Side-chain preferences of a minibinder against an Rrf2 family regulator

The target is a bacterial Rrf2 family transcriptional regulator: MQIPRRVDYGLRAAIYLAAQDRERNCSLAEIAERQGVPRKFLEKIIQDLIHSGLVKSKRGPDGGYTLTRAPGEISFQDIVEALEGPVAVNLCMAQEMNCNHLPRCAMVGVWHEIQRRVVDVLAHTTLADLQRSPWQQGLGSTSLSSAA

The starting binder has 70 residues: SRSAMDIYKELVLIYADIAREYGLPRLERYYRREYRAFEANRGLSLDETLSLISSQLASMKERISRAFEQ

Computed backbone of the complex, before any changes:
């Protein structure tokens, strides 16, 4: 499994929103500028996050976008599924159980176990975890150090 | 409180443990060496951490295939 560019951009947008006061709506332009996400990609990404129920919009002069839940209630995997659809379990080799490919059967076992454990880690990794990174050069401007 | 660096460390240890469980000692040593190198590094950004996670996932298929095709 590889992290697609859309997922990277969506995570940046979501982490930015997670760092803001939940009462504060952020415009598309603000998110794009602050996170270095191209506007054309961000517009579609935000719509997918809204469709999946992770982001909501508000119209009007103080409108914009916010998360629908606390950052600790939104996982890395929620973002992946919103943007790429349901995570495909890479078990294609399980349907091709051919005894003539014994080394390949062992490799399928390794792949299955890796995917199972990685998916579990990502399902338990929240936006709150990601915004509390110890690194100091995050694109969020104000609140990474204050999450504690 | 869990960081992106902690997540990367957890993934690398998972890879090493699976390599041990499947009897792939060269692959296990590779990931344990990666873990130690990462332990010495304190300055990764979020972008760098996500890139490392993606790079490790993308390279995993090839490394496992090589370990079985010796």
């Amino acid at each position: 499994m590889q992290i697609p560019r859309r997922v990277d951009y969506g995570l940046r947008a979501a982490i930015y929103l997670a760092a803001q006061d939940r009462e504060r709506n952020c415009s598309l332009a603000e998110i794009a500028e602050r996170q270095g996400v191209p506007r054309k990609f961000l517009e579609k990404i935000i719509q997918d996050l809204i469709h999946s129920g992770l982001v909501k919009s508000k119209r009007g002069p103080d409108g914009g976008y916010t998360l629908t839940r606390a950052p600790g209630e939104i996982s890395f995997q929620d973002i992946v599924e919103a943007l790429e659809g349901p995570v495909a379990v890479n078990l294609c080799m399980a349907q091709e159980m051919n005894c003539n490919h014994l080394p390949r059967c062992a490799m399928v076992g390794v792949w299955h176990e890796i995917q199972r454990r990685v998916v579990d880690v990502l399902a338990h990794t929240t936006l709150a975890d990601l915004q509390r990174s110890p690194w100091q050069q995050g694109l969020g401007s104000t609140s990474l150090s204050s999450a504690a | 409180s869990r960081s992106a660096m902690d997540i990367y460390k957890e993934l690398v240890l998972i890879y090493a443990d699976i390599a041990r469980e499947y009897g792939l000692p060269r692959l296990e040593r590779y990931y344990r060496r990666e873990y130690r190198a990462f332990e010495a590094n304190r300055g990764l950004s979020l972008d760098e951490t996500l890139s490392l996670i993606s790079s490790q996932l993308a390279s995993m298929k090839e490394r496992i295939s090589r370990a079985f095709e010796q």

The site centres on a helical stretch of the target, where nonpolar V110, W111, I114, V118 and V121 lie beside charged E113 and R117. It extends to the target's N-terminal region and to P134 and W135. The binder engages it mainly through helices 1 and 3.

All structures and binding effects described here come from computation, not measurement. Edited residues belong to the binder, and the partners they touch belong to the target. Each mutant is built on and compared with the baseline, the best design so far.

(1) I7->K/E10->M/E21->R/I53->T alters residues touching T125, V121, R117 and I3, respectively. Predicted binding drops, and no reliable pose emerges. Replacing the E21 salt bridge to R117 with like charges may contribute.

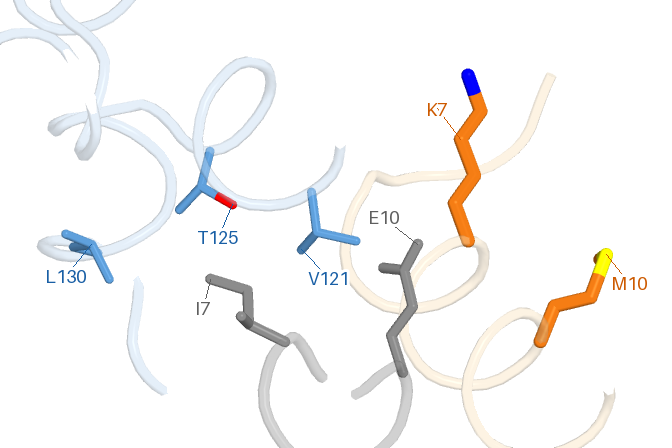
I7->K/E10->M is laid onto the earlier pose near target V121, T125 and L130, with old side chains gray, new ones orange and target residues blue. The close-ups each come from a single predicted structure, whose polar contacts are dashed; a bond that most other predictions lack is treated as absent in the text.

(2) F68->K replaces a helix 3 ring resting on A106, M107 and V110. The mutant is a poorer binder in the prediction, with its placement uncertain. Charged lysine probably suits this nonpolar patch badly.

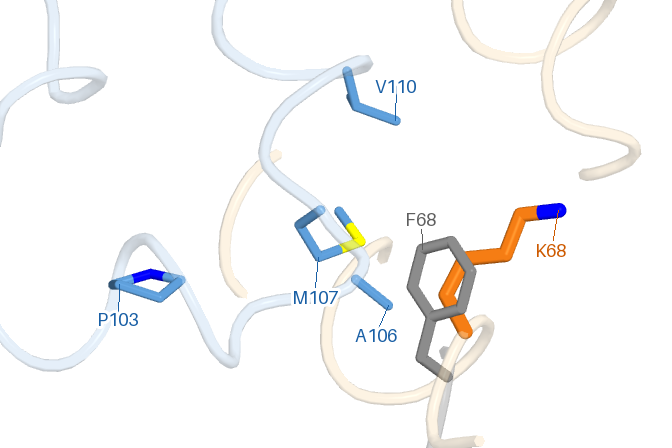
F68->K is shown with target P103, A106, M107 and V110.

(3) S1->W/M5->L/L50->W/F68->M changes two marginal contacts, along with M5 on P134 and F68 on the M107 patch. According to the prediction, the binder holds the target less well. Without a dependable pose, loss of the ring is only one possible cause.

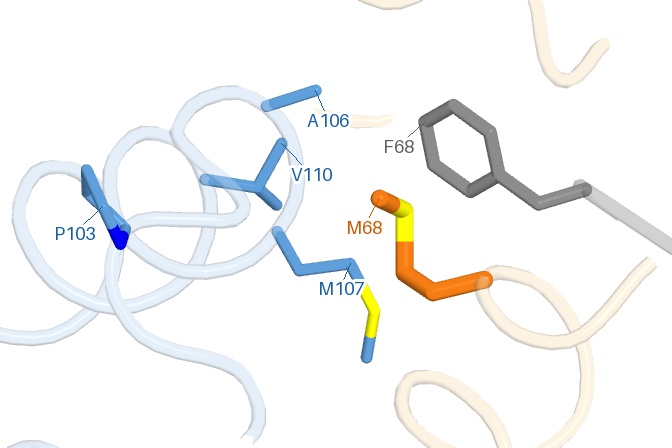
F68->M is shown with target P103, A106, M107 and V110.

(4) S3->F/I14->Y/S45->Y/L57->F puts rings where S3 meets P134, I14 meets R117, S45 grazes W135, and L57 meets M1 and V118. The modelled complex is weaker and its geometry unresolved. Added bulk may crowd the interface.

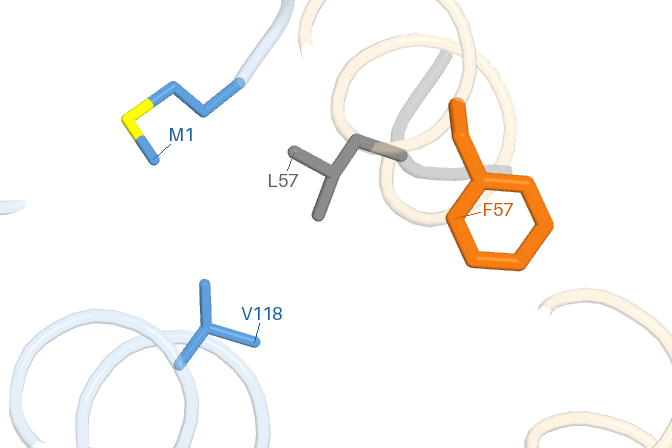
L57->F is laid onto the earlier pose near target M1 and V118.

(5) I7->L changes a helix 1 residue lying against T125. The edit strongly favors predicted binding and enters the baseline. L7 now packs against F76 and L122, while binder S1 and A4 gain hydrogen bonds and M5 leaves P134. Leucine branches farther from the backbone than isoleucine, which probably helps it fit these hydrophobic partners and also suits a helix.

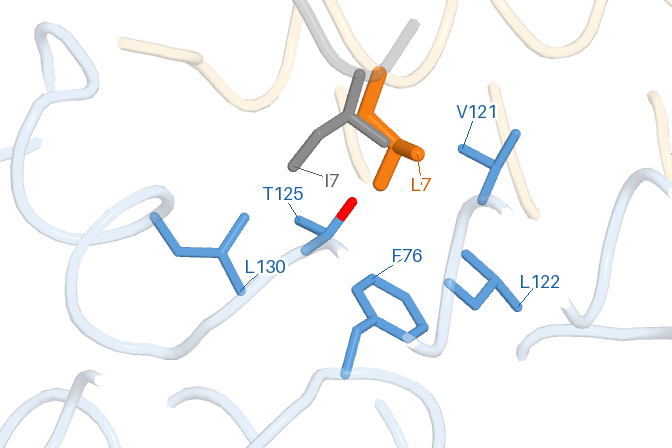
I7->L is shown with target F76, L122 and T125.

(6) D47->Q/F68->L changes the ring on the M107 patch and a helix 3 aspartate that pairs with R12 but lies near acidic D8. The mutant is expected to bind more tightly and becomes the baseline. In a shifted pose, Q47 rests on R12 and hydrogen-bonds to Q35, binder S51 bonds to D8, and L68 retains only M107. Relief of charge repulsion plausibly helps, although neither edit is tested alone.

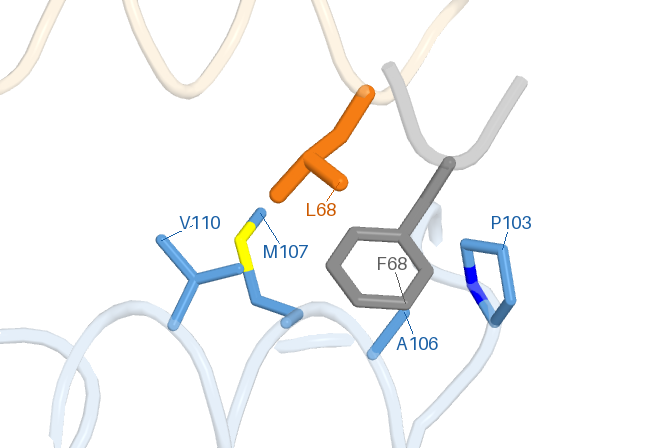
F68->L is shown with target P103, A106, M107 and V110.

(7) I18->V/M60->I alters I18, on E113, I114 and R117, and M60, on W111 and I114. Computed binding stays about level, so the baseline stands. Both positions keep their partners, with V18 adding V110 and I60 adding Q115. These gains may be offset by the hydrogen bonds that binder R2 loses as the pose moves.

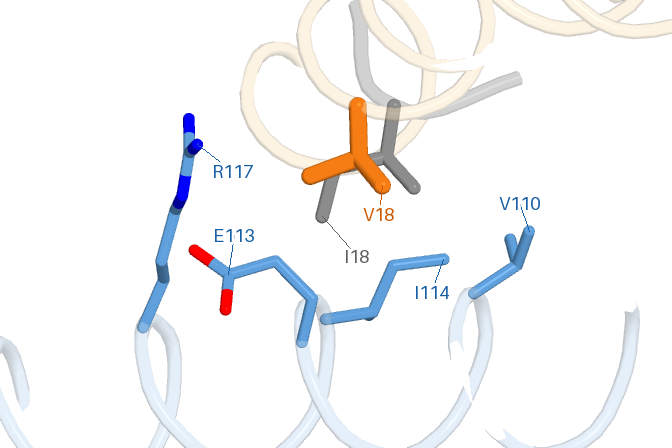
I18->V is shown with target V110, E113, I114 and R117.

(8) L11->R/Q47->R replaces a helix 1 leucine on V118 and the glutamine touching R12 and Q35. The result is a far poorer predicted binder with no trustworthy pose. One arginine would probably face nonpolar surface, and the other the positive charge of R12.

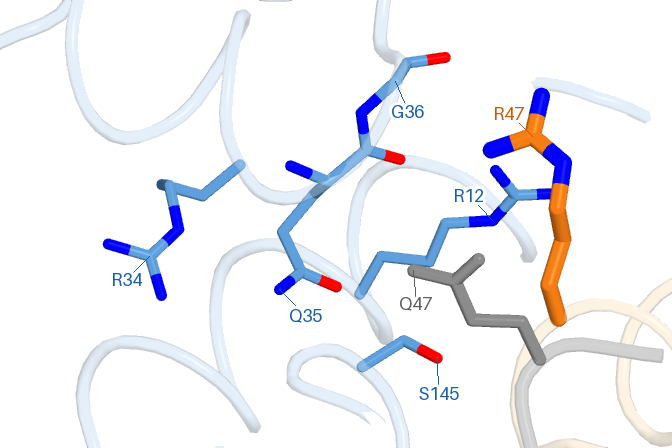
Q47->R is laid onto the earlier pose near target R12, R34 and Q35.

(9) L44->W/L57->E changes a loop residue grazing W135 and a helix 3 leucine now on F76 and L122. The prediction makes this binder worse at holding the target. The pose shifts, W44 finds no steady partner, and E57 meets Q2 instead. Lost hydrophobic packing at position 57 is a plausible cause.

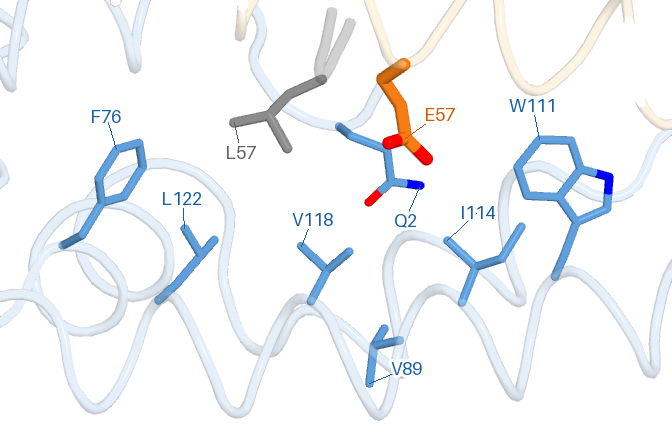
L57->E is shown with target Q2, F76 and L122.

(10) S3->W/M60->L alters a loop serine brushing D129 and P134 and the methionine on W111 and I114. The computed complex is far weaker and cannot be placed reliably. The contacts do not reveal which edit is responsible.

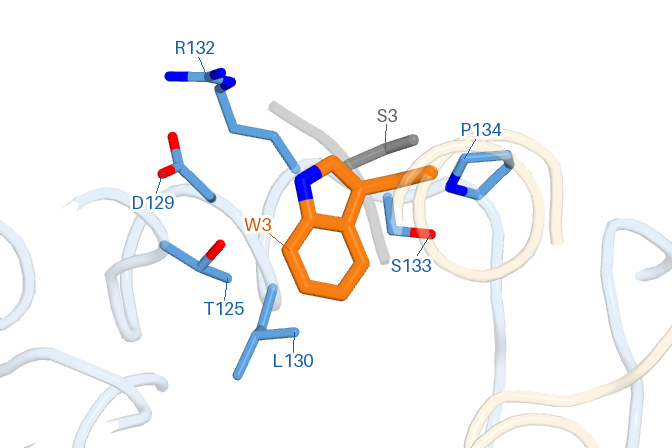
S3->W is shown with target D129, R132 and P134.

(11) I18->K/M60->L combines the same methionine replacement with an edit beside E113, I114 and R117. The pair strongly disfavors predicted binding. In a shifted pose, L60 keeps both partners and K18 forms a salt bridge with E113, but K18 also approaches R117, which loses its bridge to binder E21. That charge conflict may be costly, though M60->L, common to this loss and the preceding one, could also matter.

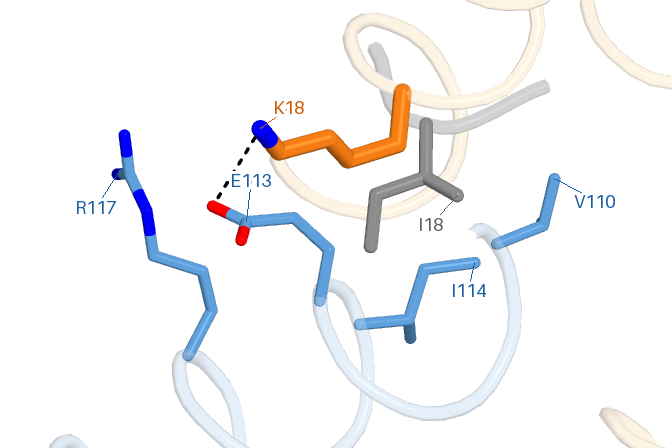
I18->K is shown with target E113, I114 and R117.

(12) I14->F/Q47->M/L57->K/L68->I changes I14 on R117 and V121, Q47 on R12 and Q35, L57 on F76 and L122, and L68 on M107. The mutant is expected to bind much less tightly, and its pose is uncertain. Lysine at 57 may, like glutamate, put charge where nonpolar packing is preferred.

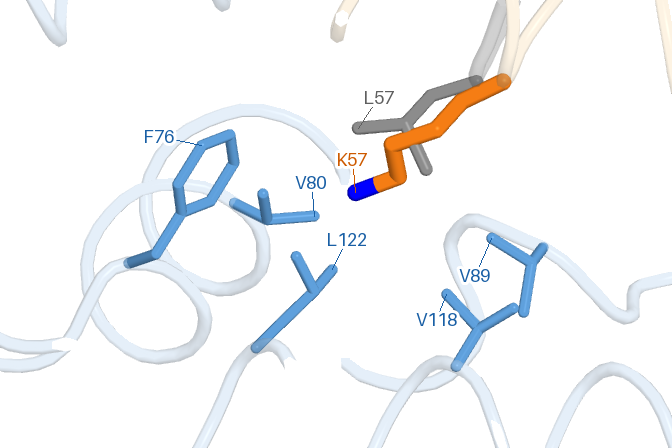
L57->K is laid onto the earlier pose near target F76, V118 and L122.

(13) A4->L/S51->A/I53->Y/S54->E alters A4 near L130, I53 on F76, and two serines hydrogen-bonded to D8, with S51 also bonding to R12. Predicted binding drops sharply, leaving no dependable pose. Alanine lacks serine's hydroxyl, and glutamate may repel D8.

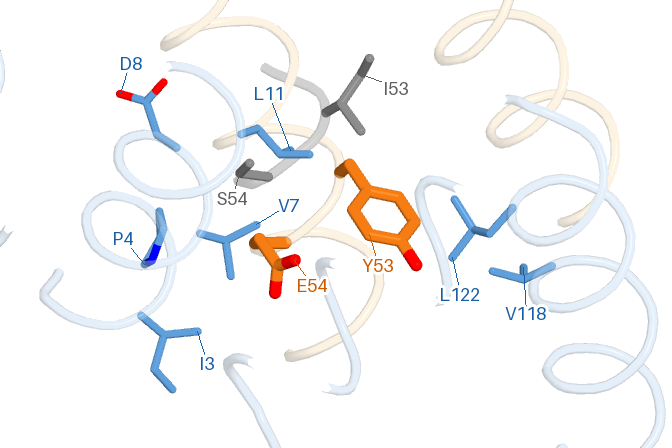
I53->Y/S54->E is shown with target I3, V7, D8 and L11.

(14) S45->I/Q47->Y/I53->F/I64->M changes S45 near W135, Q47 on R12 and Q35, I53 on F76, and I64 on W111 and I114. The modelled mutant is a much poorer binder. I45 grazes L144, Y47 moves to G138, F53 moves to I3 and W135, and M64 keeps its partners. The larger rings may push helix 3 into a less favorable position.

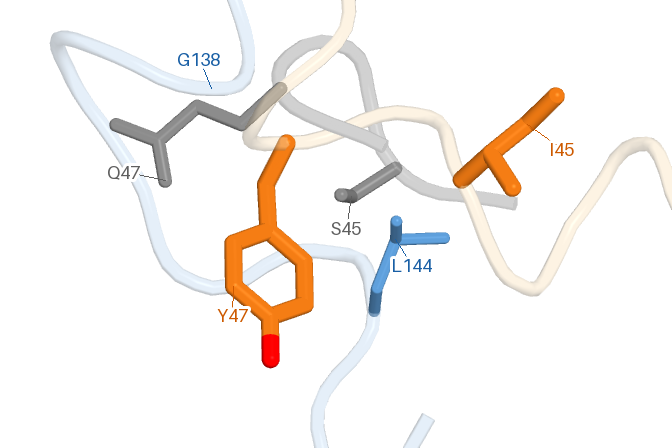
S45->I/Q47->Y is shown near target G138 and L144, with the old binder laid onto the new pose.

(15) R2->S/E21->V/L46->M/K61->Y replaces R2, hydrogen-bonded to V121, H124 and T125, along with E21 paired with R117, L46 near I15 and L130, and K61 on W111. According to the prediction, the binder holds the target far less well. No pose is secure, but removing polar anchors at both ends of helix 1 could explain the loss.

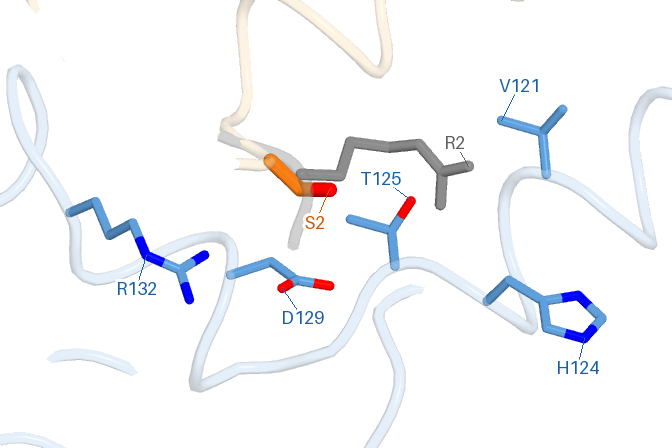
R2->S is shown with target V121, H124 and T125.

(16) S65->R lengthens a helix 3 residue that only brushes W111. The predicted complex is weaker. R65 reaches M107 and binder L7 gains V121, while binder S54 loses its packing against D8. These small changes do not clearly explain the result.

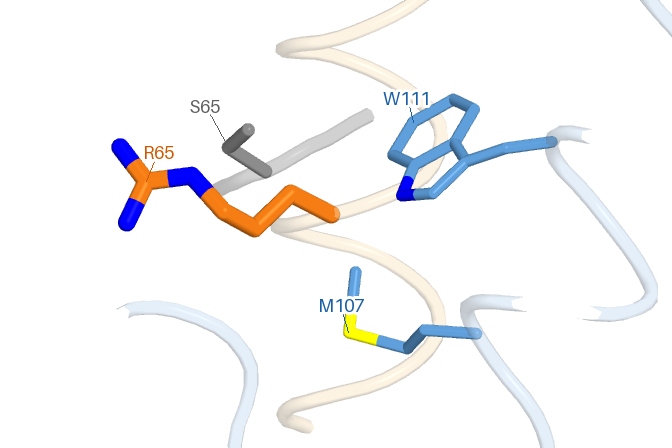
S65->R is shown with target M107 and W111.

(17) L46->F enlarges a helix 3 residue in light contact with I15 and L130. The edit strongly disfavors computed binding, and no reliable pose remains. Light contact need not mean spare room, and the rigid ring may not fit.

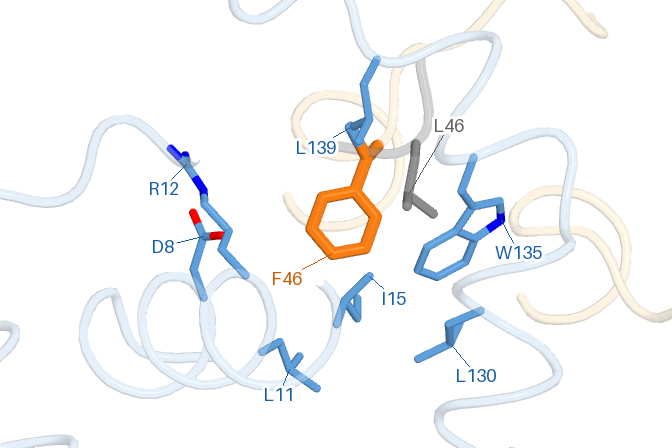
L46->F is shown with target L11, I15, L130 and W135.

(18) A4->W/M60->I/S65->R/L68->F alters A4 and S65, which graze L130 and W111 respectively, M60 on W111 and I114, and L68 on M107. The mutant is expected to bind more tightly, and all four edits enter the baseline. In a shifted pose, W4 lies among F76, L130, W135 and G138 and hydrogen-bonds to the W135 backbone. F68 covers P103, A106, M107 and V110, whereas I60 keeps only I114 and R65 skims M107. The two rings are the likeliest contributors, though neither is isolated.

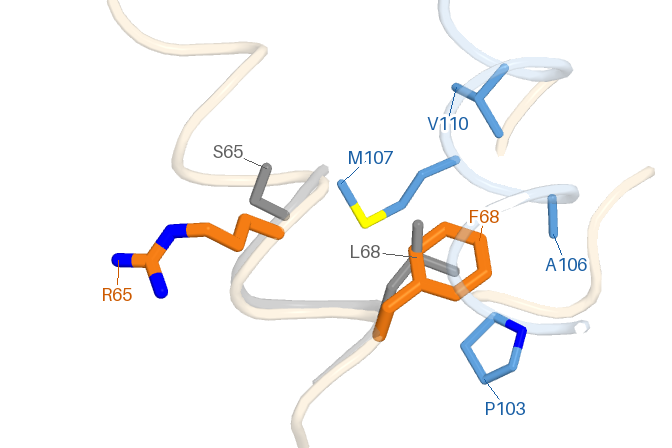
S65->R/L68->F is shown near target P103, A106, M107 and V110, with the old binder laid onto the new pose.

(19) Y15->A/L50->V shortens a helix 1 residue on I114 and a helix 3 residue on V7 and D8. Predicted binding drops steeply, without a settled pose. Smaller side chains probably leave gaps beneath both helices.

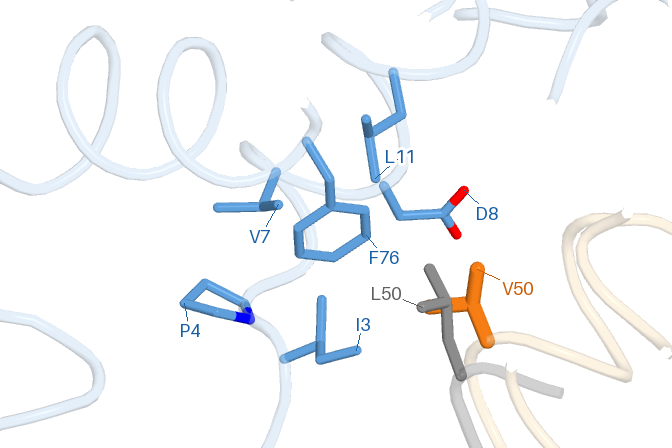
L50->V is shown with target V7, D8 and L11.

Mutant 18 is the best design, with far better predicted binding than the start. It carries A4->W/I7->L/D47->Q/M60->I/S65->R: SRSWMDLYKELVLIYADIAREYGLPRLERYYRREYRAFEANRGLSLQETLSLISSQLASIKERIRRAFEQ

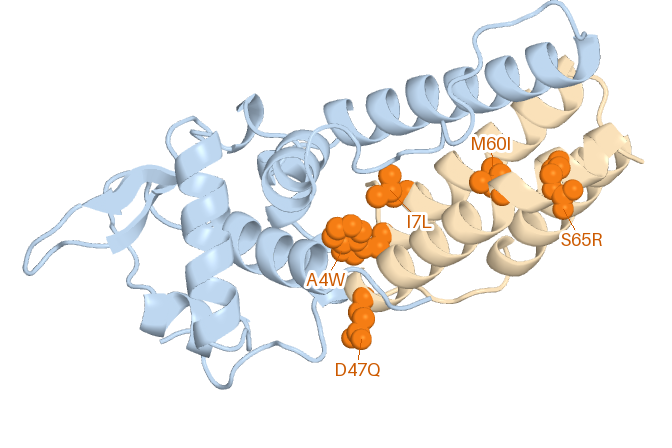
The final complex shows the target in pale blue and the binder in pale orange, with side chains that differ from the start as orange spheres.

The predictions favor a hydrophobic binder face with an aromatic residue at each end: tryptophan at 4 beside target W135, and phenylalanine at 68 on the M107 patch. Leucine at 7, against target F76 and L122, has the clearest individual support. Binder L11, I14, Y15, I18, Y22, I60 and I64 cover the central target helix, while leucines at 46 and 50 meet the N-terminal one. At the polar edges, the favored binder keeps R2 bonded to T125, E21 paired with R117, and neutral glutamine at 47.

The predictions disfavor lysine at binder position 68 and phenylalanine at 46, and arginine at 65 is unfavorable alone despite its presence in the best design. Less certainly, because the edits come in groups, they argue against charge at 7, 11, 18 or 57, leucine at 60, rings at 3, 14 or 53, and smaller side chains at 15 and 50.